Client: My target is an actinomycete deazaflavin-dependent oxidoreductase of the nitroreductase family: MHQSGVSGDGAAWPAEALDAPFAYLTTTGRVSGRPHRIEIWFALDGQRVFLMSGGRDRSDWVKNLMVTPEATVEIAGVRRSGRAVVVGTESPDDALARRLLVSKYQRRDELRDWGVRSLPVVIEVG

My starting design is an 89-residue minibinder: MEELIKKNVKEELAKYGIEDPDVVEHLTSNLFIDTEFFLEYKGLSIDNEEEFIKEMSKIYAKRYSKGEYLSDGQGSIADKMLRVLKKLQ

Co-folded model of the target and the binder:
């Protein structure tokens, strides 16, 4: 039985989601209550969706999630609901988020500073 | 730069009948952060800031009016920013 390791094959996301270039995140506007849908870089760790905000908590989507953490993520045409967690600096998910996002999107060394200073957010799908 | 963005975003949104201050602030914040990220990511500077912001504000307002998504500098919007920047050379 080889299901005891880190699983990247959870039922929430189809195989083509792993290499999709963008996710589409819908948050609830903290003032208006209206849905705000954005195109964003992402990385998968099993069913979990890792995001990073270069604007940290200045970004509108982060501010929205801090008030209403429920969000919808669409990847490769598949929509799933989840709950956002802002990743703390002492969490092992902090280093994981940075490694996954930078390795997926960096072609040279251009994401070095972004990879260090950004605020990670994980969406727990389910 | 942020005040210039707000002015242009407000003007462009008004063309679609959108005057909601929350939306103006939303697009202003996104375009400002996206521009900062874009310039850092590409290692570029803007020679004609005013015209760049005007063109990008048109794009952001149009996308919002159609219910299209906006990126945190990470999505397909970076390609459009590059095309606008090169057009203004």
């Amino acid at each position: 039985m080889h299901q005891s390791g880190v699983s990247g094959d959870g039922a929430a996301w189809p195989a083509e989601a792993l290499d999709a270039p963008f996710a589409y995140l819908t948050t609830t506007g903290r003032v208006s209550g209206r849905p705000h849908r954005i195109e964003i870089w992402f990385a998968l760790d099993g069913q979990r969706v890792f995001l990073m905000s270069g604007g940290r908590d200045r970004s509108d989507w982060v501010k929205n999630l801090m008030v209403t953490p429920e969000a919808t993520v669409e990847i490769a045409g598949v929509r799933r609901s989840g709950r956002a967690v802002v990743v703390g600096t002492e969490s092992p998910d902090d280093a994981l988020a940075r490694r996954l996002l930078v390795s997926k999107y960096q072609r040279r060394d251009e994401l070095r500073d972004w990879g260090v200073r950004s605020l990670p957010v994980v969406i727990e799908v389910g | 730069m942020e005040e210039l963005i707000k002015k242009n975003v407000k003007e462009e949104l008004a063309k679609y009948g959108i005057e909601d201050p929350d939306v103006v602030e939303h697009l202003t914040s996104n375009l400002f952060i996206d521009t900062e990220f874009f310039l850092e990511y590409k290692g570029l500077s803007i020679d004609n800031e005013e015209e760049f912001i005007k063109e990008m504000s048109k794009i952001y307002a149009k996308r919002y009016s159609k219910g299209e998504y906006l990126s945190d500098g990470q999505g397909s919007i970076a390609d459009k920013m590059l095309r606008v920047l090169k057009k203004l050379q």

How does it sit?

Consultant: The structures and binding outcomes here all come from prediction, not measurement. The binder's second helix runs from the target's Val31 and Ser32, past Asp60 and Arg58, to Trp114 and Arg117. A binder loop, Tyr69 to Ser76, follows the target strand around Glu39 and reaches Trp41. This design is our first template, and any improvement replaces it.

Client: The first step is D22N, Y69A and L70I. Helix residue Asp22 meets the target's Val31 and Ser32; in the loop, Tyr69 rests on Arg37 and Ile38, and Leu70 shares a backbone hydrogen bond with Glu39. How would the variant fare?

Consultant: Likely worse than the template. No reliable pose emerges. Losing the tyrosine ring may matter, but the mutations can't be separated.

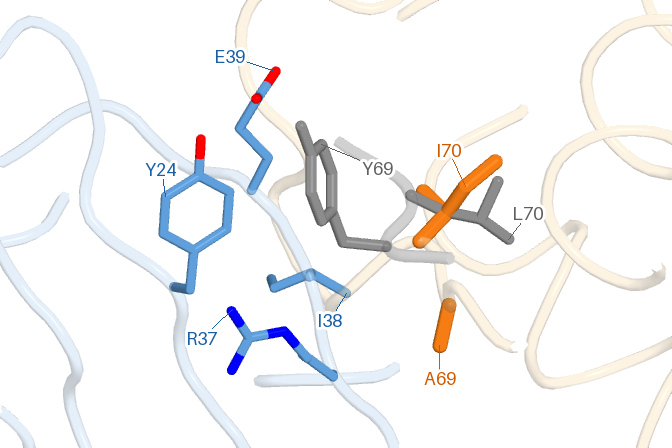
Y69A and L70I near the target's Arg37, Ile38 and Glu39, with old side chains gray, new ones orange and target residues blue. Here and below, any dashes link polar atoms that lie close in one sampled model; the text counts only contacts that most of the models share.

Client: Assume Q74G. This loop glutamine lies against the target's Trp41 and hydrogen-bonds to the backbone there and at Met52. Is binding predicted to drop?

Consultant: Yes, and the placement becomes uncertain. Glycine has no side chain to reach that backbone, and may loosen the loop.

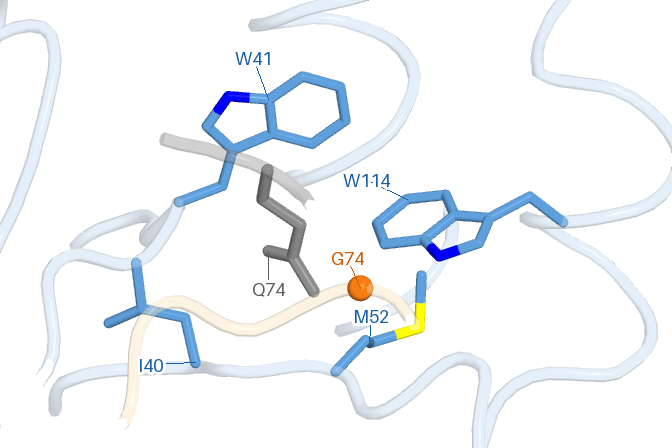
Q74G beside the target's Trp41 and Met52.

Client: Next are I33V, Y41D and L70K. On the helix, Ile33 touches the target's Gly55, Arg58 and Ser59, and Tyr41 touches Glu110 and Leu111; Leu70 pairs with Glu39. Does this outperform the template?

Consultant: No, it's predicted to underperform, with no dependable pose. Trimming one nonpolar side chain and charging two positions leaves the cause unclear.

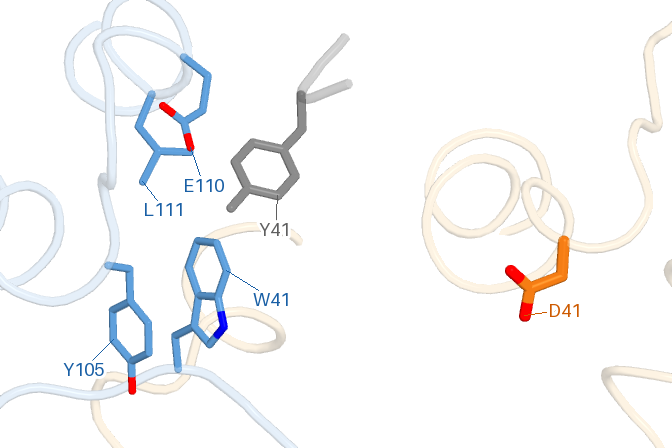
Y41D near the target's Glu110 and Leu111.

Client: D22Q with Y41E alters the helix where it meets the target's Val31 and Ser32, and Glu110 and Leu111. Stronger or weaker?

Consultant: Weaker, by prediction, and the docking is unresolved. Glutamine may fit Ser32 less well than the short aspartate, though neither mutation is isolated.

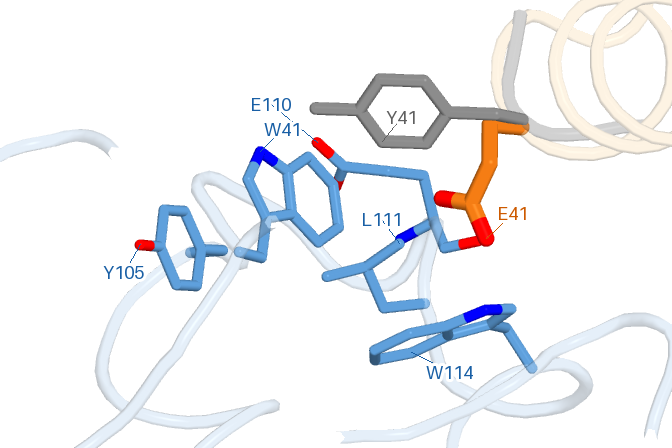
Y41E near the target's Glu110 and Leu111.

Client: Should L70F go into affinity maturation? Leu70 has that backbone bond to the target's Glu39.

Consultant: Yes, it's predicted to boost binding, and joins the template. Phe70 lies against Glu39, while the binder's Tyr69 picks up a backbone bond to it. The broad ring probably covers the nonpolar stem of the glutamate and helps seat the loop.

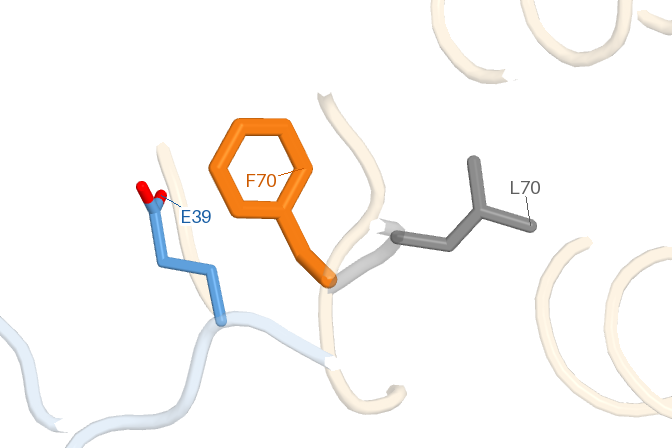
L70F beside the target's Glu39.

Client: In the loop, Asp72 hydrogen-bonds to the target's Ser59 and the backbone of Gly54 and Gly55. How would D72L fare?

Consultant: Likely far worse, with no credible pose. Exposed backbone and a serine hydroxyl suit a small carboxylate, whereas leucine presumably leaves them without a partner.

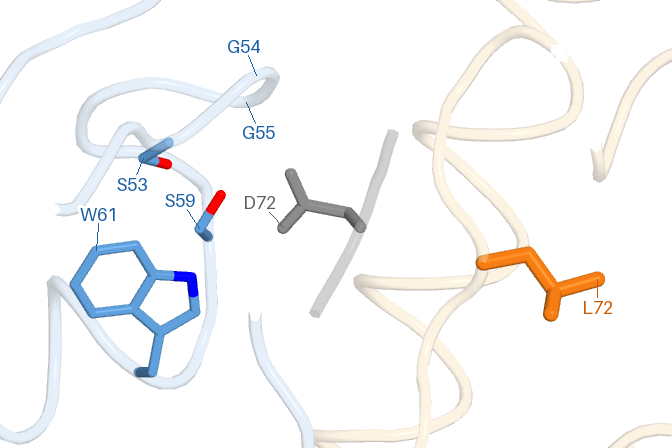
D72L near the target's Gly54, Gly55 and Ser59.

Client: Assume E40T and Q74H. Helix residue Glu40 forms a salt bridge with the target's Arg117, close to Asp113, and Gln74 holds Trp41. Does predicted binding drop?

Consultant: Yes, sharply, and no clear docking remains. Threonine can't form the salt bridge, and histidine may miss glutamine's hydrogen bond; either could contribute.

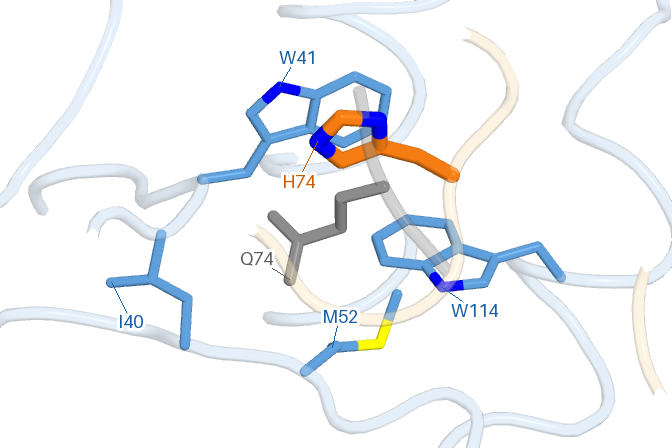
Q74H beside the target's Trp41 and Met52.

Client: F70H changes the ring resting on the target's Glu39. Does it outperform the template?

Consultant: No, it's expected to underperform, and its pose is uncertain. A smaller, more polar ring apparently can't stand in for phenylalanine.

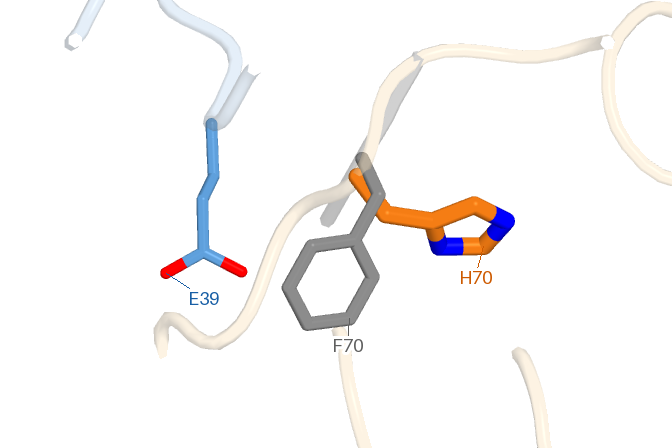
F70H beside the target's Glu39.

Client: Q74M replaces the amide bonded to the backbone of the target's Trp41. Stronger or weaker?

Consultant: Predicted weaker, without a settled pose. Methionine has similar reach but lacks the amide, suggesting that the hydrogen bond matters beyond filling space.

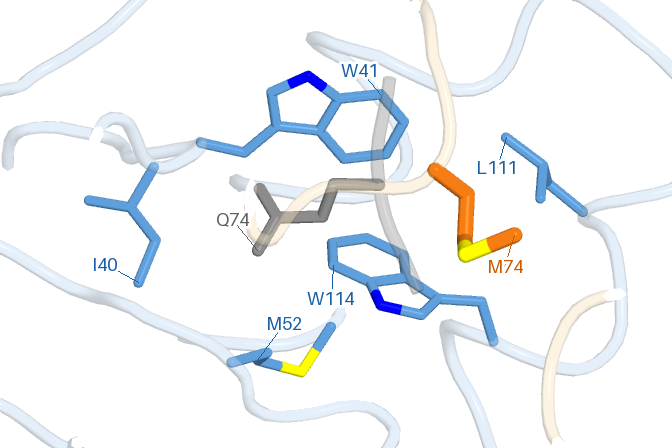
Q74M near the target's Trp41 and Met52.

Client: Should G73M with Q74Y go into maturation? Loop residue Gly73 only grazes the target's Trp41, Leu111 and Trp114, next to Gln74's hold on Trp41.

Consultant: No, the pair is predicted to undermine binding. Met73 does reach Trp41, but Tyr74 finds no stable partner. The binder's Tyr69 also loses Arg37 and Glu39, and its Ser71 loses a hydrogen bond to Trp61. The added bulk may unseat the loop.

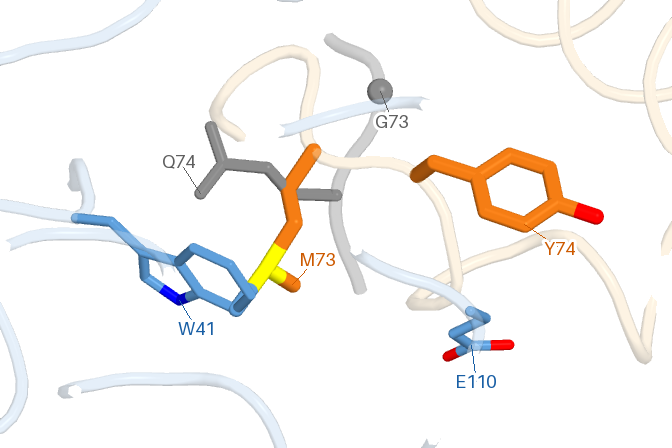
G73M and Q74Y near the target's Trp41 and Glu110.

Client: Now E25L, Y69Q and S71A. Helix residue Glu25 brushes the target's Arg30 and Asp60. Tyr69 contacts Arg37 through Glu39, while Ser71 bonds to Glu39 and Trp61 and touches Ile40. How would this fare?

Consultant: Likely better, so all three enter the template. The binder shifts: Gln69 meets the target's His36 and Asp60 and hydrogen-bonds to Asn64, Ala71 nestles against Ile38 and Ile40, and Leu25 has no lasting contact. The binder's Tyr41 gains the target's Trp41 and Tyr105, although Asp20 loses its salt bridge to Arg34. Alanine plausibly suits the isoleucines, but the credit can't be divided.

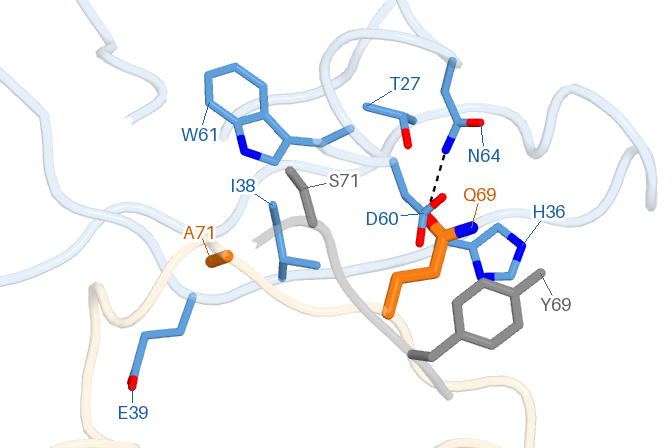
Y69Q and S71A near the target's His36, Ile38, Asp60 and Asn64.

Client: Assume H26L, F37E and Q69N. On the helix, His26 hydrogen-bonds to the target's Asp60, and Phe37 sits against Trp41, Leu111 and Trp114. Gln69 reaches Asn64. Does predicted binding drop?

Consultant: Yes, steeply, with no trustworthy pose. A charge facing that hydrophobic patch could be costly, as could removing histidine's bond or shortening the amide.

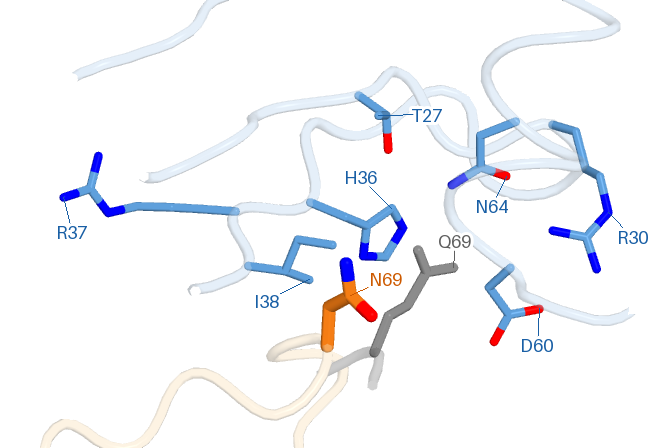
Q69N near the target's His36, Asp60 and Asn64.

Client: Q69Y alone restores tyrosine where glutamine contacts the target's His36, Asp60 and Asn64. Does it outperform the template?

Consultant: No, it's predicted to underperform. Tyr69 keeps only His36, though the binder's Asp72 gains a bond to the Gly54 backbone. In this pose, the ring seems not to repay the lost Asn64 bond.

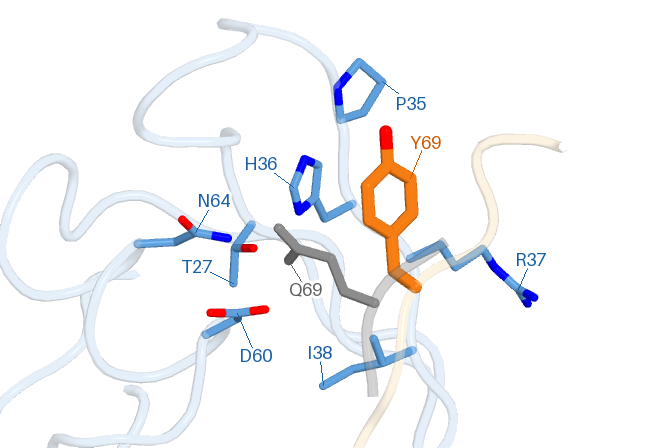
Q69Y near the target's His36, Asp60 and Asn64.

Client: H26T with F37L shrinks the residues facing the target's Asp60 and its Trp41, Leu111 and Trp114 patch. Stronger or weaker?

Consultant: Weaker in the prediction. The pose moves, with Thr26 touching Asp60 without a hydrogen bond and Leu37 meeting Gly54. Salt bridges to the target's Arg34 and Arg58 appear, but seemingly don't make up for the contacts lost around its Trp41.

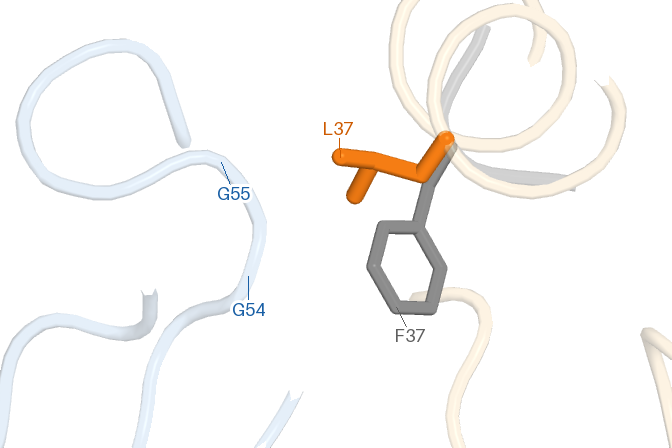
F37L near the target's Gly54 and Gly55.

Client: Should E40A go into maturation? Glu40 pairs with the target's Arg117 but sits near the like-charged Asp113.

Consultant: No, it's expected to weaken binding. Ala40 merely skims Glu110. Here the salt bridge is probably worth more than relief from the repulsion.

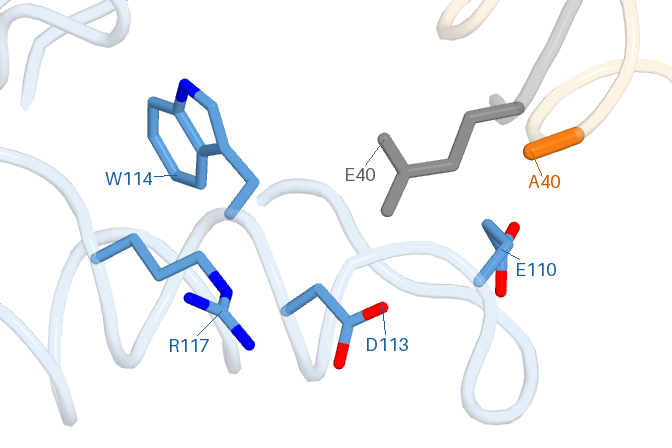
E40A near the target's Glu110, Asp113 and Arg117.

Client: Consider Y41E with Q69Y. The binder's Tyr41 touches the target's Trp41, Glu110 and Leu111 and bonds to the Tyr105 backbone; Gln69 contacts His36, Asp60 and Asn64. How would this fare?

Consultant: Likely far better, and it becomes the template. The binder repositions, leaving Glu41 without a steady contact while Tyr69 pairs with the target's Glu39 backbone. Its Pro21 and Asp22 gain contacts along Gly29 to Val31, although His26 loses its Asp60 bond and Phe37 leaves Trp41 and Leu111.

Since Q69Y alone is unfavorable, Y41E makes the difference here, perhaps by releasing one end of the helix so the other seats better. It loses alongside D22Q on the starting design, so context seems to matter.

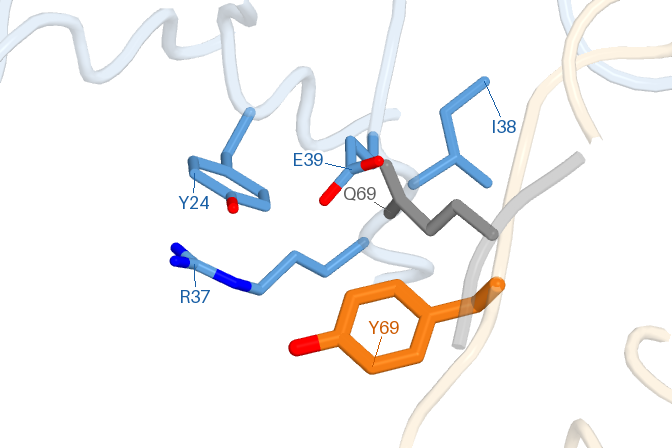
Q69Y near the target's Arg37, Ile38 and Glu39.

Client: Which design is best overall?

Consultant: That one, carrying E25L, Y41E, L70F and S71A. It has a confidently modelled interface and is predicted to bind far better than the start: MEELIKKNVKEELAKYGIEDPDVVLHLTSNLFIDTEFFLEEKGLSIDNEEEFIKEMSKIYAKRYSKGEYFADGQGSIADKMLRVLKKLQ

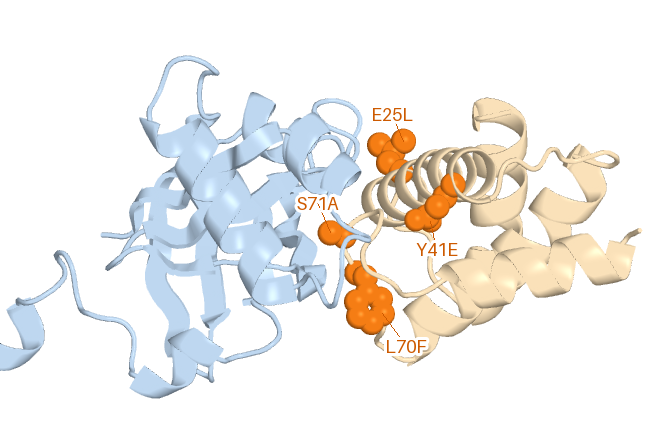
The final complex, with the target pale blue, the binder pale orange and side chains that differ from the start as orange spheres.

Client: So what does this target want?

Consultant: The predictions favor a loop whose backbone pairs with the target's Glu39 at binder positions 69 and 71, with a large nonpolar ring at 70 between them. Asp72 supplies a short carboxylate for the target's Gly55 and Ser59, and Gln74 an amide for the Trp41 backbone. Single mutations support 70, 72 and 74 most directly.

On the helix, the best model has Asp22 bonding along the target's Arg30 to Ser32, His26 against His36 and Asp60, and nonpolar Ile33 and Phe37 over Gly55 and Gly54. Acidic Asp20 and Glu36 pair with the target's Arg34 and Arg58. Glu40 is favored over alanine, though its salt bridge belongs to earlier poses.

The predictions discourage leucine at 72, histidine at 70 and removing the amide at 74. Positions 41 and 69 are best judged together, since giving up contacts at one may let the whole binder settle better.